User: The target is Stage 0 sporulation protein A homolog.

Target sequence: MKKKKILIVDDELKIRILLKDFLEAEGFIVLESPDGKHALDIFHESSKTIDLILLDVMIPEYDGWTVCREIRKASNVPIIMLTARGEDFDEVHGFEIGADDYVKKPIKPTALIARINALFRRINKDNLNYNGLEINDTSHIVKVNNEEVALGPKEYTLLLTLVKNEGKILSRNQLINMIWGYDYYGGTRMIDTNINRLRIKLGEKGNSITTVRGFGYKFEGQL

Starting nanobody: EVQLVESGGGLVKPGGSLRLSCAASGFTVSDRPMAWFRQAPGKEREFVSAIMIAGSTFYARSVKGRFTISRDNAKNSLYLQMNSLRAEDTAVYYCAARKRGPGAYGGRANFYWGQGTLVTVSS

Folding the sequences together gives this model.
Amino acid sequence: MKKKKILIVDDELKIRILLKDFLEAEGFIVLESPDGKHALDIFHESSKTIDLILLDVMIPEYDGWTVCREIRKASNVPIIMLTARGEDFDEVHGFEIGADDYVKKPIKPTALIARINALFRRINKDNLNYNGLEINDTSHIVKVNNEEVALGPKEYTLLLTLVKNEGKILSRNQLINMIWGYDYYGGTRMIDTNINRLRIKLGEKGNSITTVRGFGYKFEGQL
Amino acid sequence: EVQLVESGGGLVKPGGSLRLSCAASGFTVSDRPMAWFRQAPGKEREFVSAIMIAGSTFYARSVKGRFTISRDNAKNSLYLQMNSLRAEDTAVYYCAARKRGPGAYGGRANFYWGQGTLVTVSS
């Protein structure tokens, strides 16, 4: 079973030791950075394997706001900002930068762990799994048997639309309207082309998309 | 499809109270960071308040202590309780939900927006 990996970014060694001890006791793998530059280096080298970042605002070599902004250019990895008591939040930087939560110091480790687990539960609700076909609705990542599958934007939207309507037959016109909108003027045969492309890219899981002759398509996750 | 529909705006005297509602569809209100913004005539849209996935709340300095953000999962709605209203609170108030996924990170393009509800505070 794959353990979640957490990056702690804080320049205070005592804080990192405290948090690491509690996080490891909860079964997490912990990476550490004492500053913003090392945090970005670690992120760029390990971005696909880091599941959450604890990010202090007041750190050397780029402050935490700058680190958060840079990470958000390429990733939706969960970020919890660690803020000092009395910090001014009214400049709108925190929410617009894209952090997922904020925790005021002094940090209570058990409360922080509860927030981390709550955040993972919310993200896991976006993970759909159908016998080896995994879809993350938040990150738009699709995996077949743990290997990432590259889908174009329309192919992804088509897959997600079918999956969210599992067991329901969606006509070609319904699929056109839901994916391309009412101002699309092409023929409905484009859906068939996209279904075929999607089936090929999904490999063995392409069989979960069922053609119902004369009616349309449906998703059957048990296949 | 994500939709946000604000309601509860209106005319109120200084010192009064008003409660804004935002009905969400296409997602659960607790699964994304959500916020209120406002735009006064001739000014840029500005941050008012936010509630994060795990429940942390944040407020612009100008409204802290007077406004309270909350959400109700059963009604799938976001709320803004506005007390001690002032003339400078007059604005169109917008509900926002942060987007996730590839594309527009950061800035106002990173949000779904409602149509807005007008709040007028005048004597």
């Amino acid at each position: 079973m794959k353990k979640k990996k957490i990056l702690i970014v804080d320049d205070e060694l005592k804080i990192r030791i405290l948090l690491k001890d509690f996080l490891e006791a909860e079964g997490f793998i912990v990476l550490e950075s004492p500053d913003g530059k090392h945090a970005l280096d670690i992120f760029h080298e390990s971005s696909k394997t880091i599941d959450l970042i604890l990010l202090d605002v007041m750190i050397p070599e780029y402050d935490g706001w700058t680190v958060c902004r840079e990470i958000r250019k390429a990733s939706n990895v969960p970020i919890i900002m660690l803020t000092a008591r009395g910090e001014d939040f009214d400049e709108v930087h925190g929410f617009e930068i894209g952090a997922d939560d904020y925790v005021k110091k002094p940090i209570k480790p058990t409360a922080l762990i509860a927030r981390i687990n709550a955040l993972f539960r919310r993200i896991n609700k976006d993970n759909l799994n159908y016998n080896g076909l995994e879809i993350n609705d938040t990150s738009h990542i699709v995996k077949v048997n743990n290997e990432e599958v590259a889908l174009g934007p329309k192919e992804y939207t088509l897959l997600l639309t079918l999956v969210k309507n599992e067991g329901k037959i969606l006509s070609r016109n319904q699929l056109i309207n839901m994916i391309w909108g009412y101002d699309y003027y092409g023929g409905t045969r484009m859906i068939d082309t996209n279904i075929n492309r999607l089936r090929i890219k999904l490999g063995e899981k392409g069989n979960s998309i069922t053609t119902v002759r004369g009616f349309g398509y449906k998703f059957e996750g048990q296949l | 499809e994500v939709q946000l529909v604000e309601s509860g705006g209106g005319l109120v005297k200084p010192g009064g109270s008003l409660r804004l509602s935002c009905a969400a569809s296409g997602f659960t209100v607790s699964d994304r960071p959500m916020a209120w913004f406002r735009q006064a005539p001739g000014k840029e849209r500005e941050f008012v308040s936010a509630i994060m996935i795990a429940g942390s709340t944040f407020y612009a300095r100008s409204v802290k202590g007077r406004f309270t953000i909350s959400r109700d999962n059963a009604k799938n709605s976001l709320y803004l309780q506005m007390n001690s209203l002032r003339a400078e609170d007059t604005a169109v108030y917008y509900c926002a939900a942060r987007k996730r996924g590839p594309g527009a990170y950061g800035g106002r393009a990173n949000f779904y927006w409602g149509q807005g509800t007008l709040v007028t505070v005048s004597s």

Reply: All structures and binding outcomes here are computed predictions, not measurements.

User: Numbering sequentially along each chain, what does glutamate in place of the nanobody's Ala54 do?

Reply: Ala54, in CDR2, grazes the target's Asp101 and Arg115. The swap is predicted to weaken binding and is dropped. No reliable pose emerges, but a longer, acidic side chain may be repelled by Asp101.

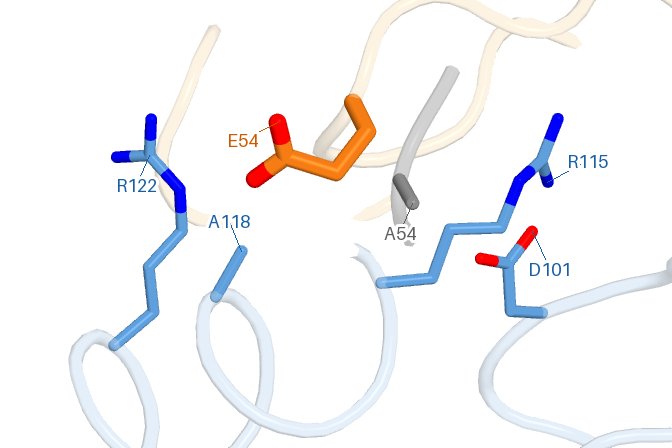
Glutamate (orange) in place of Ala54 (gray), with target residues including Asp101 and Arg115 in blue. Throughout, dashed lines are the polar contacts of just the one model drawn; the text goes by what most predictions agree on, which may be fewer bonds.

User: And tyrosine in place of Pro33?

Reply: This CDR1 proline rests against the target's Phe95. Predicted binding is weaker, so proline stays. The variant cannot be placed with confidence; perhaps the large ring does not fit.

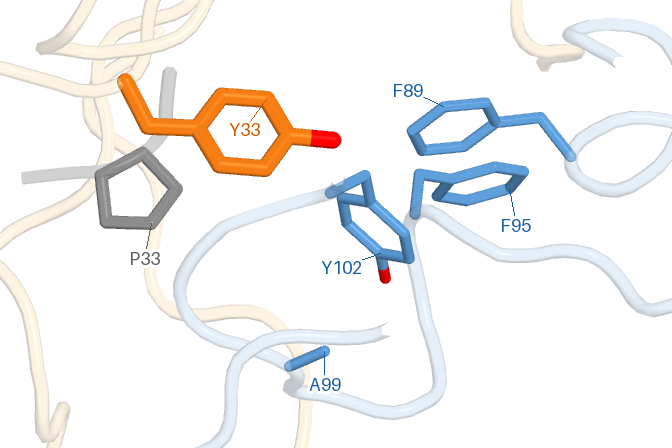
Tyrosine in place of Pro33, with target Phe89, Phe95 and Tyr102.

User: What about leucine in place of Met52?

Reply: From CDR2, Met52 contacts target Phe95, Asp100, Asp101 and Tyr102. The predicted effect is negative, and methionine remains. The pose is uncertain, though branched leucine may follow this surface less well than flexible methionine.

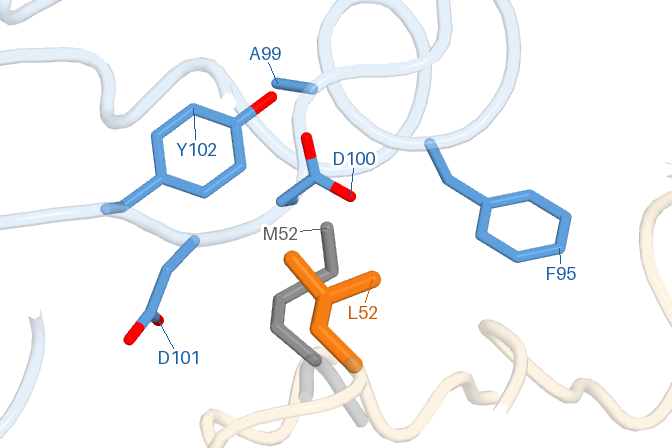
Leucine in place of Met52, with target Phe95, Asp100, Asp101 and Tyr102.

User: Aspartate in place of Ser30?

Reply: Ser30, in CDR1, hydrogen-bonds through its backbone to target Arg122. Predicted binding is stronger, making this variant the parent sequence for further swaps. Asp30 only brushes Arg122, and the binder's Asp31 loses its salt bridge to that arginine, so the contacts do not explain the gain.

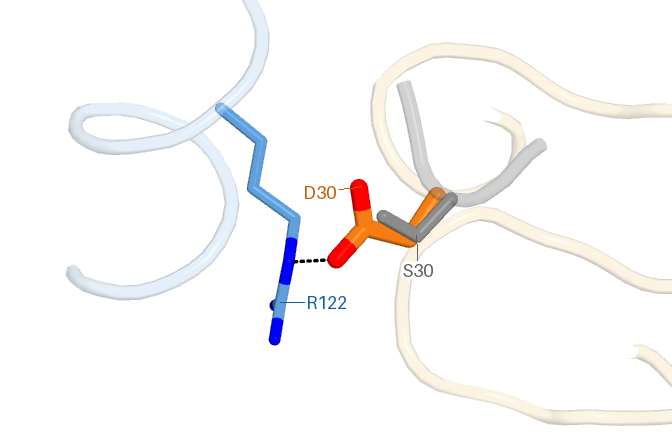
Aspartate in place of Ser30, with target Arg122.

User: How does proline in place of Ser56 fare?

Reply: This CDR2 serine hydrogen-bonds to target Asp101 and Arg115. The swap is predicted to weaken binding greatly and is discarded. There is no dependable pose, but proline lacks both the hydroxyl and the backbone NH, and may distort the loop.

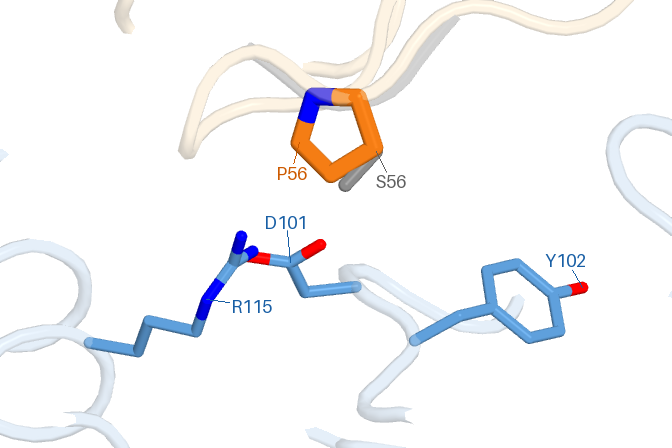
Proline in place of Ser56, overlaid on the parent's pose, with target Asp101 and Arg115.

User: Asparagine in place of Ile53?

Reply: Ile53, in CDR2, lies against Leu119 and Arg122 on a target helix. The predicted effect is negative, so the parent sequence stands. No trustworthy pose results; a polar amide is probably a poor partner for the leucine.

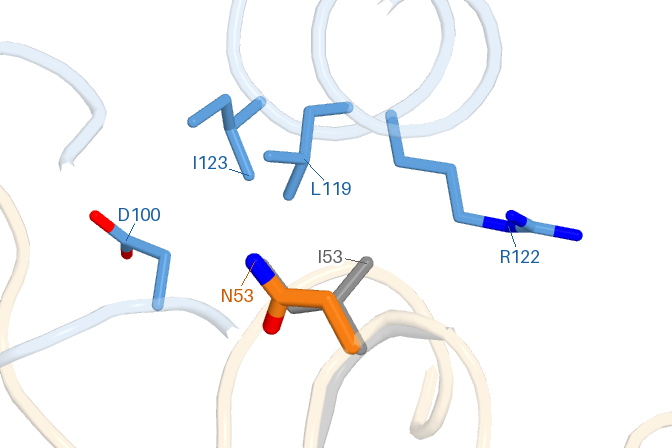
Asparagine in place of Ile53, overlaid on the parent's pose, with target Leu119 and Arg122.

User: What happens with histidine in place of Phe58?

Reply: Phe58, in CDR2, meets the target's Phe89 and Tyr102. Histidine is predicted to strengthen binding and joins the parent sequence. It keeps both partners, leaving the cause unclear, although a smaller, more polar ring may sit more comfortably here.

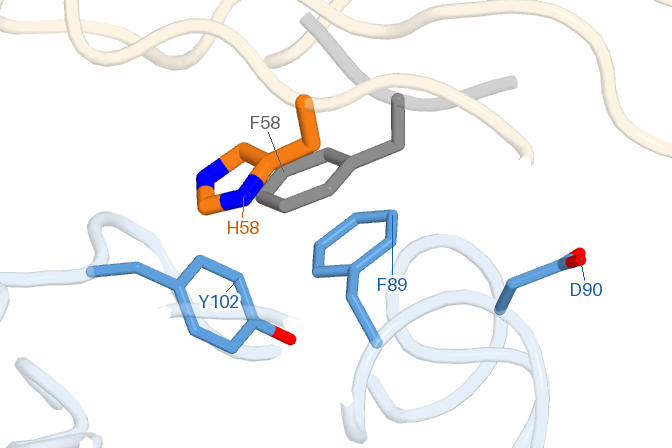
Histidine in place of Phe58, with target Phe89, Asp90 and Tyr102.

User: Serine in place of Arg32, together with tyrosine in place of Phe111?

Reply: Arg32, in CDR1, has no consistent target contact, while Phe111, in CDR3, touches target Phe95 and Glu96. Predicted binding is about the same, and neither swap is kept. Ser32 also finds no lasting partner. The pose shifts, and Tyr111 hydrogen-bonds to the backbone of both target residues, without a net benefit for the pair of swaps.

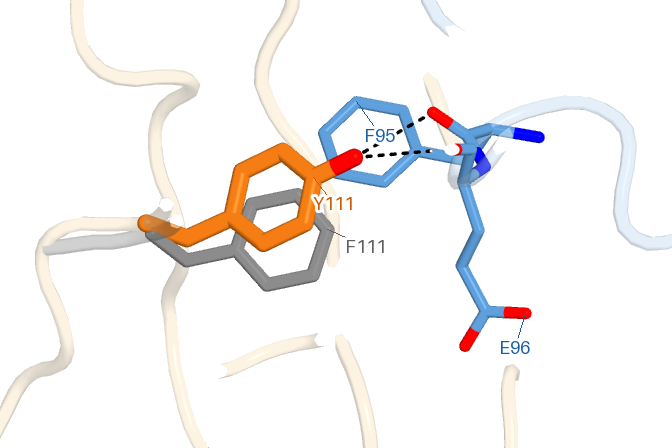
Tyrosine in place of Phe111, the parent overlaid on the new pose, with target Phe95 and Glu96.

User: Threonine in place of Asp31?

Reply: Asp31, in CDR1, now only skims target Arg122. The predicted effect is positive, and the swap carries forward. Thr31 contacts target Lys125 and Asp126, hydrogen-bonding to the latter. The binder's Asp30 gains contact with target Arg122 and a salt bridge to Lys125, while its Ile53 backbone bonds to Arg122. A neutral hydroxyl plausibly suits Asp126 better than another negative charge.

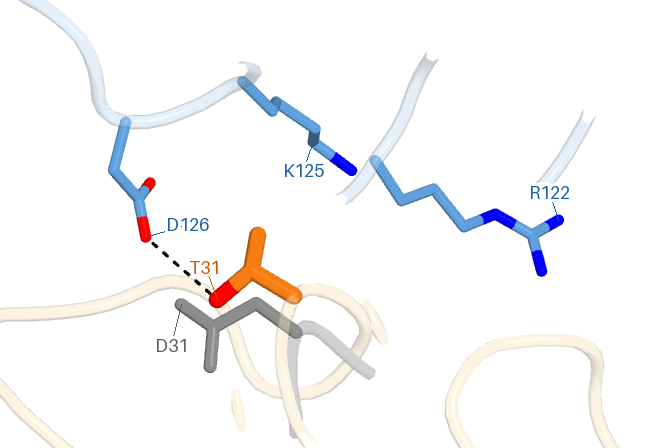
Threonine in place of Asp31, with target Arg122, Lys125 and Asp126.

User: What about isoleucine in place of Pro33, plus tyrosine in place of Gly103?

Reply: Pro33 sits on target Phe95, and Gly103, in CDR3, scarcely reaches target Arg72 and Lys73. The predicted effect is roughly neutral, so the parent sequence is retained. Ile33 contacts target Asp100 instead, and Tyr103 lies against Arg72 with a hydrogen bond between their backbones. The binder's Met52 loses Phe95 and Asp100, so gains and losses may cancel.

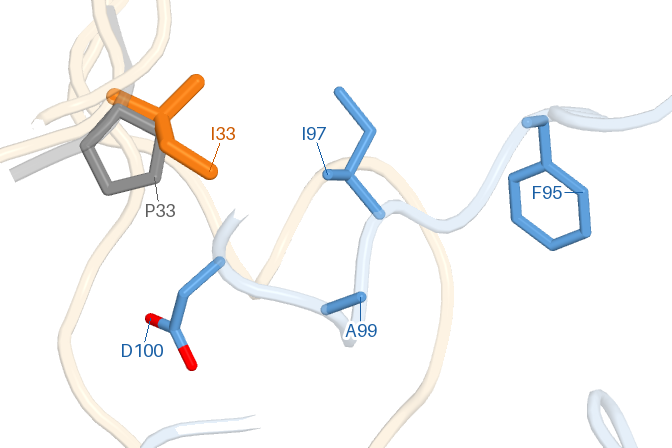
Isoleucine in place of Pro33, with target Phe95 and Asp100.

User: Glutamate in place of Ser56?

Reply: In the parent sequence, Ser56 hydrogen-bonds to target Asp101. Predicted binding is far weaker, and serine stays. Glu56 loses that bond and merely grazes target Tyr102, while the binder's Tyr105 loses contact with target Arg72. As with proline, the missing bond probably matters, here compounded by repulsion between acids.

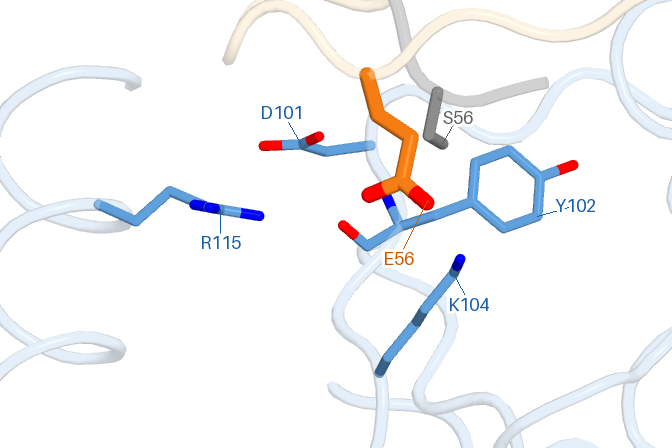
Glutamate in place of Ser56, with target Asp101 and Tyr102.

User: Serine in place of Thr28, along with tyrosine in place of Asp30?

Reply: In CDR1, Thr28 hydrogen-bonds to target Asp126, and Asp30 now forms salt bridges with target Arg122 and Lys125. The pair is predicted to strengthen binding, and both enter the parent sequence. Ser28 has no stable contact, and Tyr30 leans on Arg122. Elsewhere, the binder's Ala54 backbone bonds to target Arg115 and its Arg100 pairs with Asp126, though its Met52 leaves target Phe95. The new contacts may outweigh those lost, but neither swap can be credited alone.

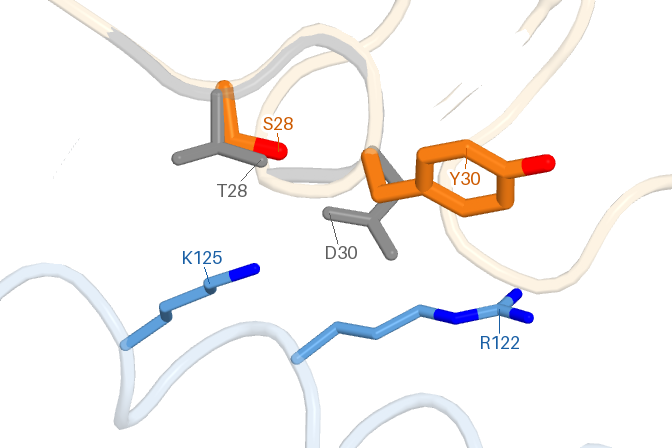
Serine and tyrosine in place of Thr28 and Asp30, the parent overlaid on the new pose, with target Arg122 and Lys125.

User: How about proline in place of Lys99?

Reply: Lys99, in CDR3, makes no persistent target contact. Predicted binding is stronger, so proline is adopted. It has no steady partner either, but the binder's Met52 regains target Phe95 and its Arg98 bonds to that residue's backbone. Proline may stiffen the loop usefully, even though the binder's Arg100 gives up target Asp126 and nears the target's like-charged Arg72.

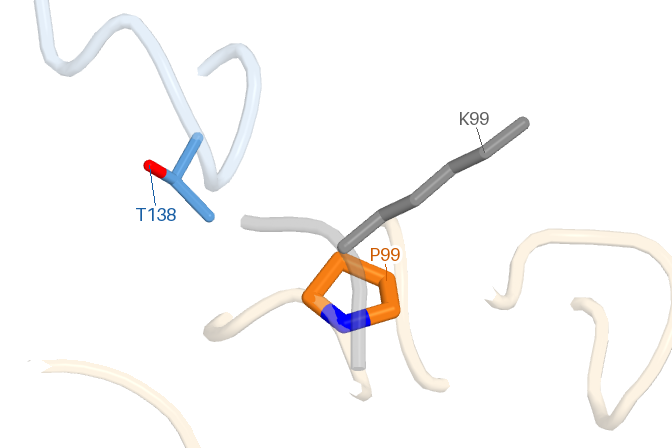
Proline in place of Lys99, the parent overlaid on the new pose, with target Thr138.

User: Serine in place of His58?

Reply: His58 nestles against target Phe89 and Tyr102. The predicted effect is negative, and histidine is kept. Ser58 touches target Glu91 instead, and the binder's Phe47 and Ala50 also lose Phe89. A ring at this position seems to help hold the aromatic cluster together.

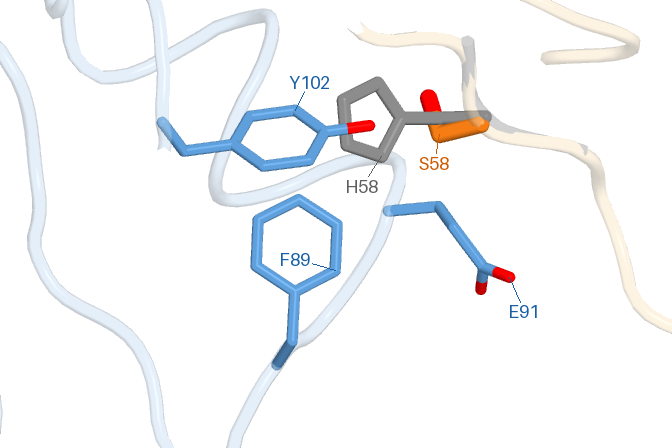
Serine in place of His58, the parent overlaid on the new pose, with target Phe89, Glu91 and Tyr102.

User: And methionine in place of Ala50?

Reply: Ala50, in CDR2, touches target Phe89 and Phe95. The swap is predicted to weaken binding and is left out. Met50 additionally reaches target Gly94 and Tyr102, but the binder's Phe47 loses target Phe89 and Asp90, and its Met52 loses Phe95. The extra bulk probably displaces its neighbours.

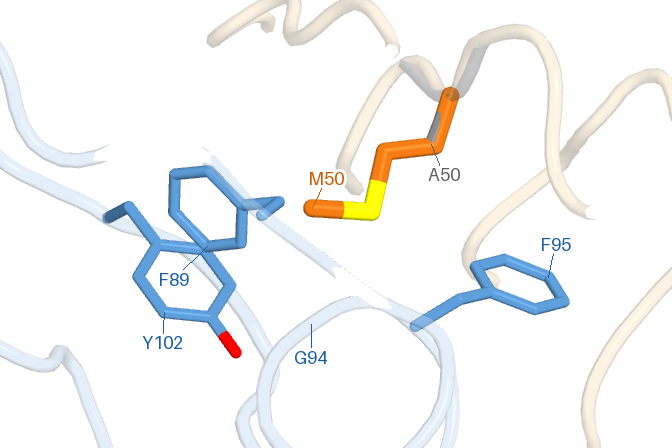
Methionine in place of Ala50, the parent overlaid on the new pose, with target Phe89, Gly94, Phe95 and Tyr102.

User: Which variant ranks highest overall?

Reply: The one carrying Ser28, Tyr30, Thr31, His58 and Pro99. Its predicted binding is far stronger than the starting nanobody's, and its interface is modelled with confidence.

Sequence: EVQLVESGGGLVKPGGSLRLSCAASGFSVYTRPMAWFRQAPGKEREFVSAIMIAGSTHYARSVKGRFTISRDNAKNSLYLQMNSLRAEDTAVYYCAARPRGPGAYGGRANFYWGQGTLVTVSS

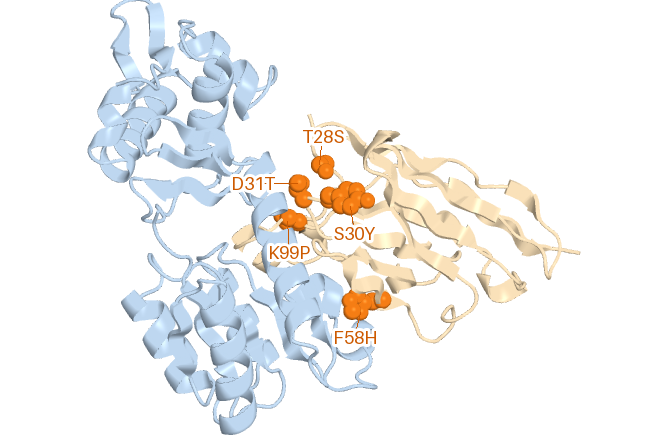
The final complex, with the target pale blue, the binder pale orange and side chains that differ from the start as orange spheres.

User: What does this target want from a binder?

Reply: The predictions favor close, largely hydrophobic packing over the target's Phe89, Phe95 and Tyr102. The binder supplies it with compact Pro33, small Ala50, flexible Met52 and a ring at 58, where histidine does best of those tried, supported by Phe37, Phe47 and Phe111.

They also favor hydrophobic Ile53 against target Leu119 and small, hydrogen-bonding Ser56 beside target Asp101, along with neutral threonine at binder position 31 and proline at 99. The binder's Arg61, Arg100 and Arg108 form modelled salt bridges with target Asp88, Asp100 and Glu96, respectively, though no variant tests them.

The binder swaps to avoid, by these predictions, are glutamate at 54 or 56, proline at 56, tyrosine at 33, methionine at 50, leucine at 52, asparagine at 53 and serine at 58. Added contacts need not improve predicted binding, especially when neighbouring residues lose theirs.